# Side-chain choices in an antibody against Cas2

The target is the CRISPR-associated endoribonuclease Cas2 from Pyrodictiaceae: MIVIVAYDISDDYKRDRAAKLLLSMGFQRIQRSLYAARGGREKARQVAAALKRIIDPVTDRVDIILVHDHTWETRIVIGEGANIPGAKPKPGVTLA

The starting binder is an antibody Fv: VH: QVQLQQSGGGLVQPGGSMKIFCAASGFLSKFYAMDWVRQSPEKGLEWVAEIFRKGFSYETYYAESVKGRFTITRDDSKSRMSLQMNSLRAEDTGIYYCSGWSDDLGYWGQGTTVTVSS VL: DIQLTQTPLSLPVSLGDQASISCRSSQSLGDPSLNNALHWYLQKPGQSPKLLIYKVSNRASGVPDRFSGSGSGTDFTLKISSVEAEDLGVYFCSQSFSFLTFGGGTKLEIK

The site is largely helical. One stretch of the target presents Arg17, Lys20, Leu21 and Met25. Another carries Arg45, Gln46, Ala49, Lys52 and Arg53, leading into a loop with Ile55 and Pro57. Positive charges thus sit beside nonpolar patches.

All structures and binding outcomes here are computed rather than measured. Numbering runs sequentially along each chain, without an antibody scheme. Each mutant is built on, and compared with, the best design so far, called the incumbent.

## 1. Heavy-chain Arg53Met

The binder with Arg53Met is predicted to bind more strongly than the starting design. In CDR-H2, arginine rests against target Pro57, which methionine only grazes. Elsewhere, light-chain Leu34 and Asn35 gain hydrogen bonds to target Arg17. Removing a positive charge near a basic surface may help. The change is kept.

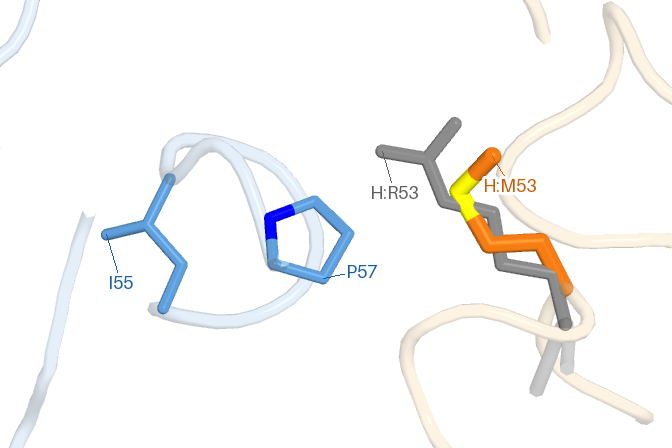
Heavy-chain Arg53Met near target Ile55 and Pro57, with the old side chain gray, the new one orange and target residues blue. The close-ups each come from a single predicted structure, whose polar contacts are dashed; the discussion ignores those that don't recur across predictions.

## 2. Light-chain Phe97Leu

Phe97Leu is a predicted gain for binding. Phenylalanine in CDR-L3 touches target Leu21 and Met25, whereas leucine retains only Leu21, and light-chain Asn35 lets go of target Arg17. These losses do not explain the gain, though a smaller side chain may fit more easily. This mutant becomes the incumbent.

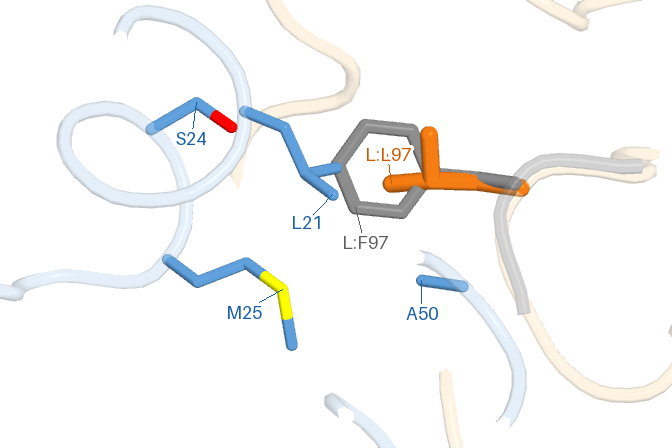
Light-chain Phe97Leu with target Leu21, Ser24, Met25 and Ala50.

## 3. Heavy-chain Tyr32Arg + Gly106Tyr

With Tyr32Arg + Gly106Tyr, computed affinity goes up. Tyr32 in CDR-H1 lies against target Arg53 and hydrogen-bonds to it; arginine instead bonds to the backbone of target Lys52 and Ile55. In CDR-H3, Tyr106 supplies a hydrogen bond to target Arg53 where glycine has no steady contact.

Target Arg53 also gains contact with heavy-chain Trp101, while losing a salt bridge to heavy-chain Asp35 and a hydrogen bond to the light-chain Ser96 backbone. Both changes are carried forward, and neither can be credited alone.

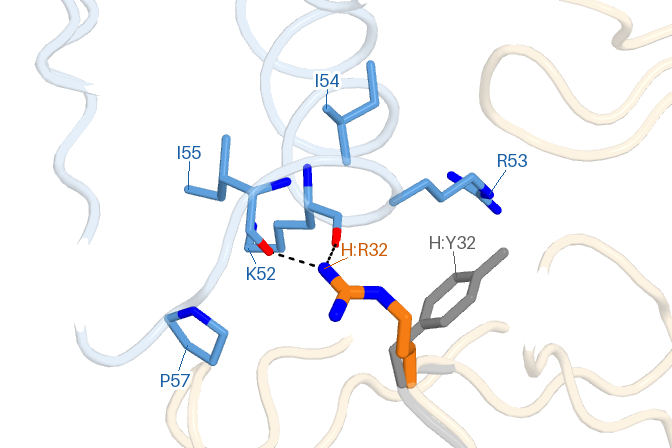
Heavy-chain Tyr32Arg with target Lys52, Arg53 and Ile55.

## 4. Light-chain Pro32Ser

When you put Pro32Ser into the binder, predicted affinity holds. Neither residue at this CDR-L1 position makes lasting contact with the target, so the serine hydroxyl seems to have nothing to offer. The incumbent stays.

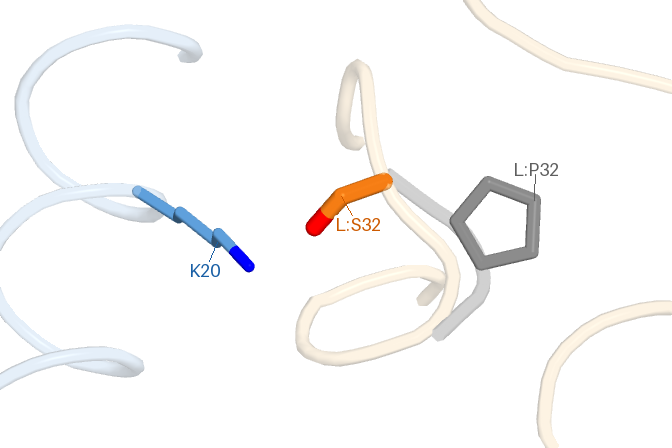
Light-chain Pro32Ser near target Lys20, with the old binder overlaid on the new pose.

## 5. Heavy-chain Phe56Ala

Modelled affinity following Phe56Ala turns out far lower. The CDR-H2 ring spans target Lys52, Ile55 and Pro57, but alanine reaches only Lys52. Heavy-chain Met53 settles against target Pro57, apparently without replacing the nonpolar surface the ring buries. Phenylalanine is retained.

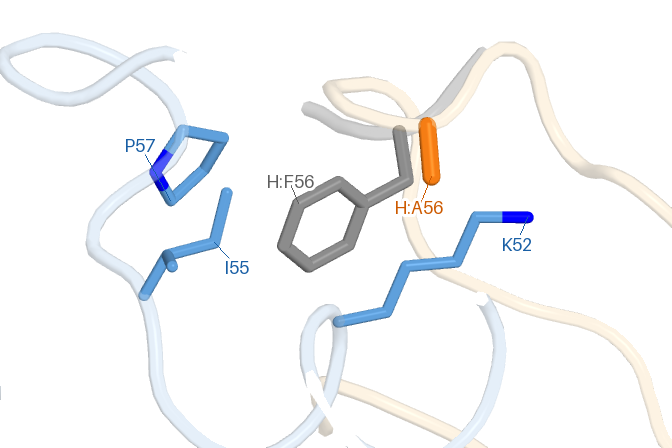
Heavy-chain Phe56Ala with target Lys52, Ile55 and Pro57.

## 6. Heavy-chain Phe52Trp

The binder with Phe52Trp is predicted to be weaker than the incumbent. Phenylalanine in CDR-H2 covers target Ala49 and Lys52; tryptophan meets Lys52 and Arg53 instead. Light-chain Ser96 regains its bond to target Arg53, but packing is lost between heavy-chain Tyr61 and target Arg45, and between light-chain Phe99 and target Gln46. The larger ring may unsettle its neighbours, and it is dropped.

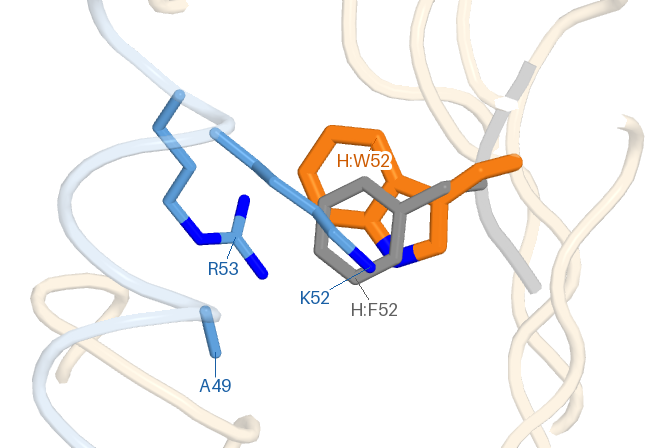
Heavy-chain Phe52Trp with target Ala49, Lys52 and Arg53.

## 7. Light-chain Leu34His

Leu34His is binding-neutral in the model. Leucine in CDR-L1 leans on target Tyr13, Arg17 and Lys20. Histidine instead touches and hydrogen-bonds to target Asp16, keeping the backbone bond to Arg17. Polar contact seems to offset the lost packing, and the incumbent stands.

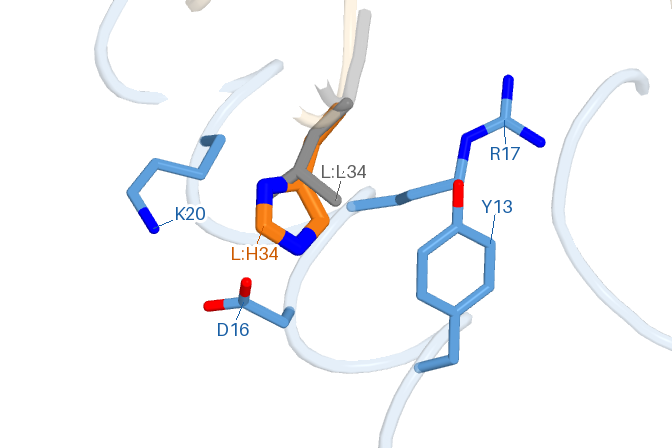
Light-chain Leu34His with target Tyr13, Asp16, Arg17 and Lys20.

## 8. Heavy-chain Phe52Tyr

Phe52Tyr sends computed affinity down. Tyrosine keeps contact with target Lys52 but trades packing against Ala49 for a hydrogen bond to its backbone. Light-chain Phe99 again loses target Gln46. A new hydrogen bond need not repay the cost of accommodating a hydroxyl, which may be the trouble here. The change is discarded.

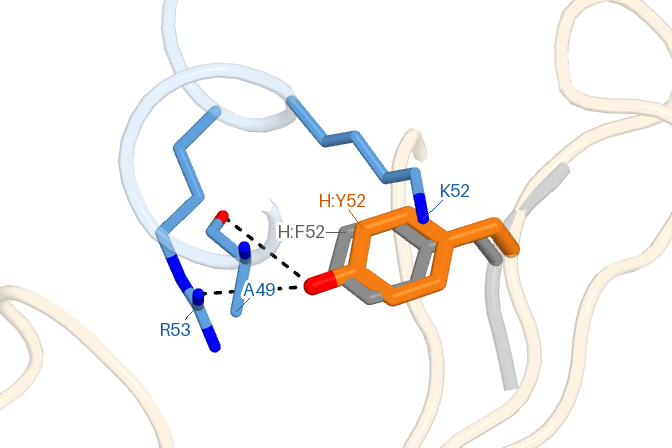
Heavy-chain Phe52Tyr with target Ala49, Lys52 and Arg53.

## 9. Heavy-chain Arg32Pro

When you put Arg32Pro into the binder, predicted affinity falls. Arginine's hydrogen bonds to the backbone of target Lys52 and Ile55 vanish, and proline makes no stable contact. Those bonds probably matter, although proline could also distort CDR-H1. Arginine stays.

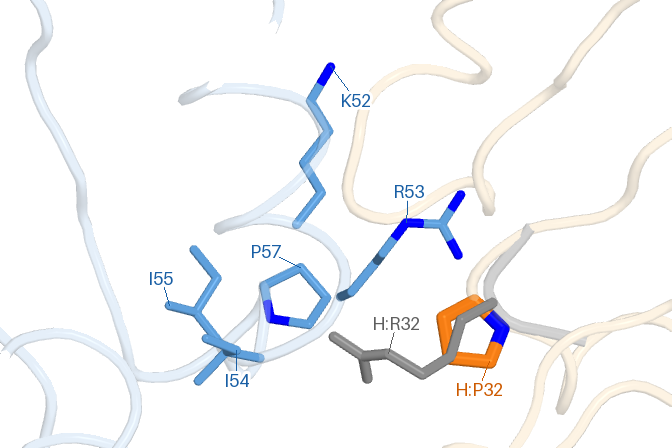
Heavy-chain Arg32Pro with target Lys52, Arg53 and Ile55.

## 10. Light-chain Gln27Arg + Phe99Tyr

Modelled affinity following Gln27Arg + Phe99Tyr turns out lower. Position 27 in CDR-L1 remains peripheral, brushing target Ser24 and Met25 instead of Met25 and Gln46. In CDR-L3, Phe99 covers target Arg45, Gln46 and Ala49, while tyrosine keeps only Gln46. Heavy-chain Tyr61 gains contacts with target Ala49 and the Arg45 backbone. Either reduced ring packing or added positive charge could be responsible, and neither change is kept.

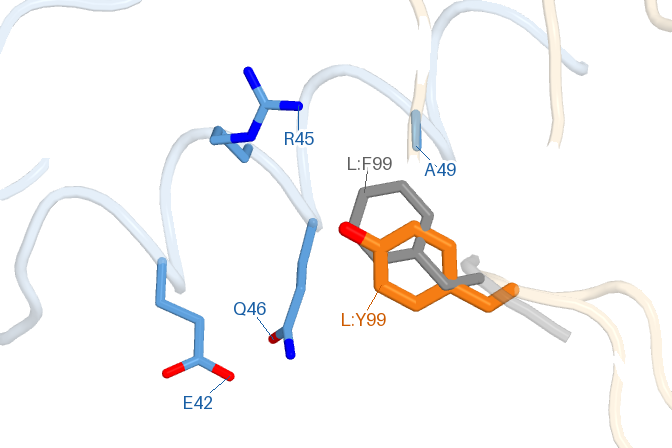
Light-chain Phe99Tyr with target Glu42, Arg45, Gln46 and Ala49.

## 11. Heavy-chain Phe52Pro

The binder with Phe52Pro is predicted to be far weaker than the incumbent. Proline touches target Lys52 but loses Ala49, while light-chain Leu97 picks up target Met25. Like tryptophan and tyrosine, proline gives up the packing against Ala49, suggesting a shared cause; backbone strain may add to it. Phenylalanine remains.

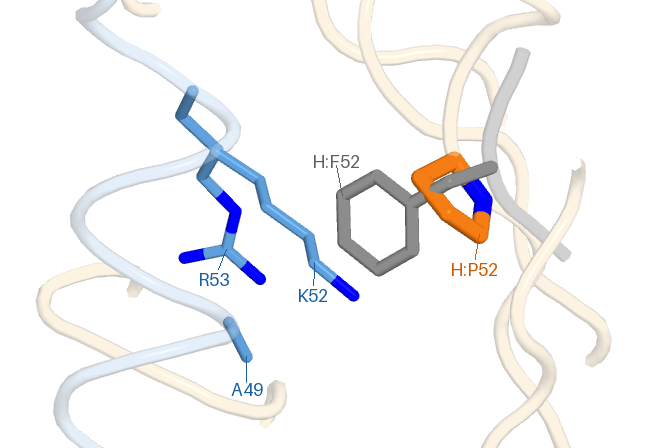
Heavy-chain Phe52Pro with target Ala49, Lys52 and Arg53.

## 12. Light-chain Ser96Thr

Ser96Thr is predicted to be binding-neutral. Either residue in CDR-L3 only skims target Arg53. Target Arg45 gains a hydrogen bond with the heavy-chain Tyr62 backbone and a salt bridge with light-chain Asp1, without evident benefit. The incumbent is unchanged.

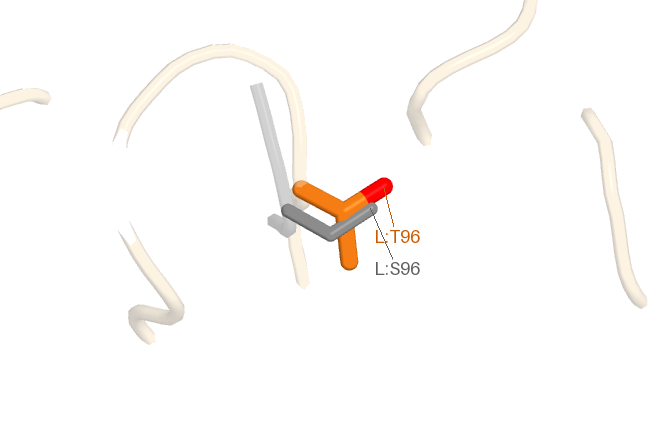
Light-chain Ser96Thr, with no target residue near enough to draw.

## 13. Heavy-chain Glu50Leu + light-chain Leu34Gly

With Glu50Leu + Leu34Gly, computed affinity stays flat. In CDR-H2, the salt bridge to target Arg53 gives way to a glancing contact. In CDR-L1, glycine loses leucine's hold on target Tyr13 and Arg17 and scarcely reaches Lys20. Heavy-chain Met53 gains target Pro57, but the contacts do not explain why so much loss is tolerated. The pair is not adopted.

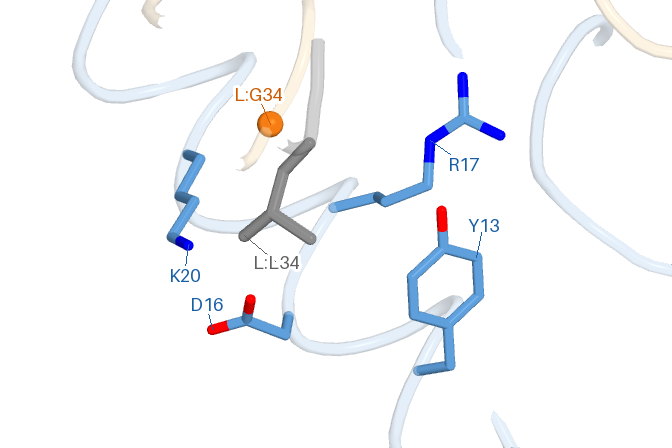
Light-chain Leu34Gly with target Tyr13, Asp16, Arg17 and Lys20.

## 14. Light-chain Leu97Trp

When you put Leu97Trp into the binder, predicted affinity falls. Tryptophan keeps leucine's contact with target Leu21 and adds Met25, matching the original phenylalanine. Both aromatics fare worse than leucine, so a compact fit appears to matter more than reach. Leucine stays.

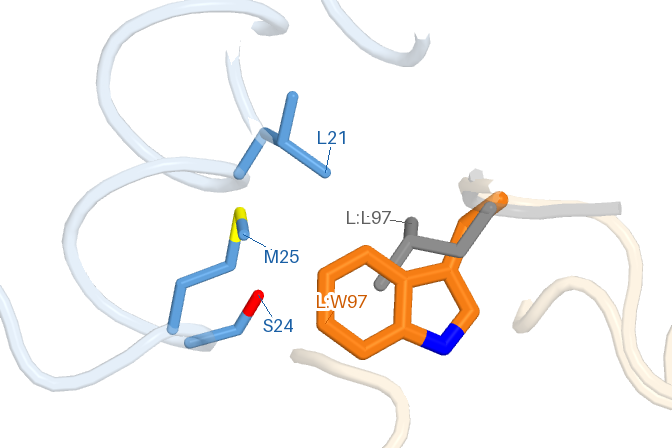
Light-chain Leu97Trp with target Leu21, Ser24 and Met25.

## 15. Heavy-chain Trp101Leu

Modelled affinity following Trp101Leu turns out higher. Both side chains at this CDR-H3 position sit against target Arg53, so the contacts offer no explanation. Leucine may ease crowding around that arginine. This mutant becomes the incumbent.

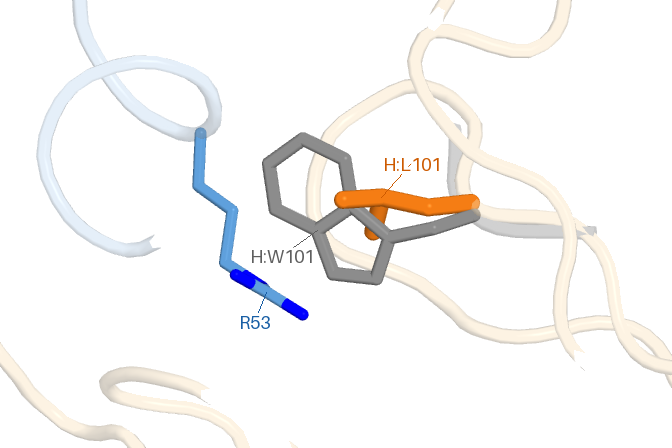
Heavy-chain Trp101Leu with target Arg53.

## 16. Light-chain Pro32Ser + Ala37Pro

The binder with Pro32Ser + Ala37Pro is predicted to be comparable to the incumbent. Neither CDR-L1 position engages the target steadily, before or after. Light-chain Asp31 loses target Lys20 and light-chain Leu34 loses target Arg17, suggesting that these contacts contribute little. Neither change is carried forward.

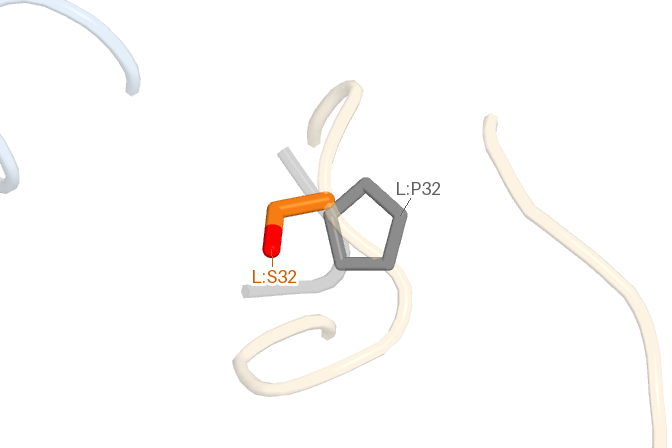
Light-chain Pro32Ser, with no target residue within drawing range.

## 17. Light-chain Val56Ala

Val56Ala is binding-neutral in the model. This CDR-L2 position has no consistent target contact with either side chain. The backbone bond from light-chain Leu34 to target Arg17 disappears at no apparent cost. The incumbent stands.

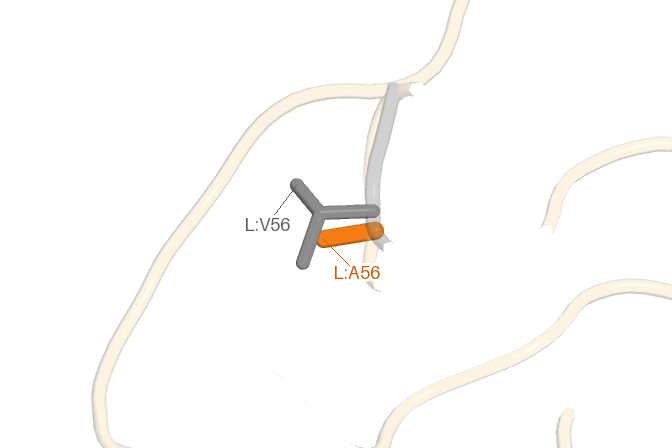
Light-chain Val56Ala, with no target residue close enough to show.

## 18. Heavy-chain Lys30Arg

Lys30Arg leaves computed affinity level. The change preserves the charge at a CDR-H1 position where neither residue holds on to the target. It is not kept.

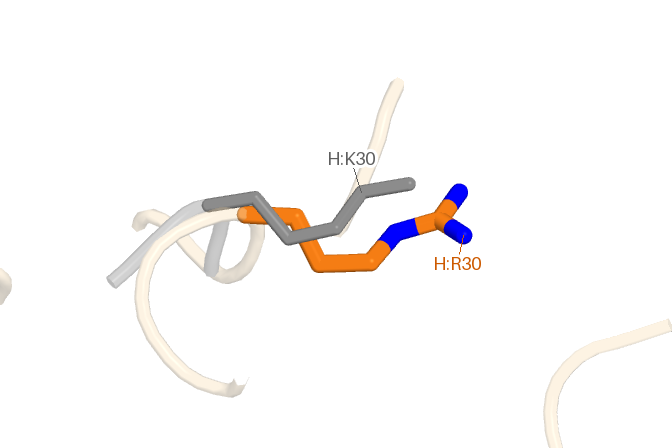
Heavy-chain Lys30Arg, with no target residue near enough to appear.

## What the target wants

The best design is mutant 15, carrying heavy-chain Tyr32Arg + Arg53Met + Trp101Leu + Gly106Tyr and light-chain Phe97Leu: VH: QVQLQQSGGGLVQPGGSMKIFCAASGFLSKFRAMDWVRQSPEKGLEWVAEIFMKGFSYETYYAESVKGRFTITRDDSKSRMSLQMNSLRAEDTGIYYCSGLSDDLYYWGQGTTVTVSS VL: DIQLTQTPLSLPVSLGDQASISCRSSQSLGDPSLNNALHWYLQKPGQSPKLLIYKVSNRASGVPDRFSGSGSGTDFTLKISSVEAEDLGVYFCSQSLSFLTFGGGTKLEIK

It is predicted to bind far better than the start, with moderate confidence in the modelled interface.

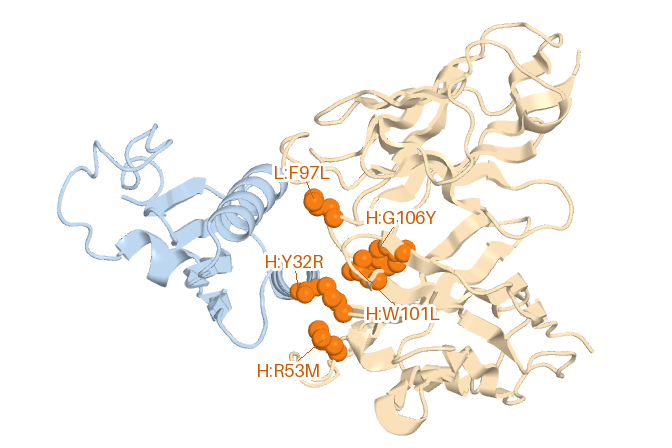
The final complex, with the target pale blue, the binder pale orange and side chains that differ from the start as orange spheres.

The predictions favor phenylalanine at heavy-chain 52 and 56, covering target Ala49, Lys52, Ile55 and Pro57. They favor arginine at heavy-chain 32 to reach the target backbone, alongside tyrosine at heavy-chain 106, whose separate contribution is untested. Leucine is preferred to the aromatics tried at light-chain 97 and heavy-chain 101, facing target Leu21 and Arg53 respectively, and neutral methionine is preferred to arginine at heavy-chain 53. Light-chain Phe99 is worth retaining, though the evidence comes from a paired change, while light-chain positions 32 and 34 appear tolerant.

On these predictions, avoid trimming heavy-chain Phe56, adding bulk or a hydroxyl to heavy-chain Phe52, or placing proline at heavy-chain 32 or 52.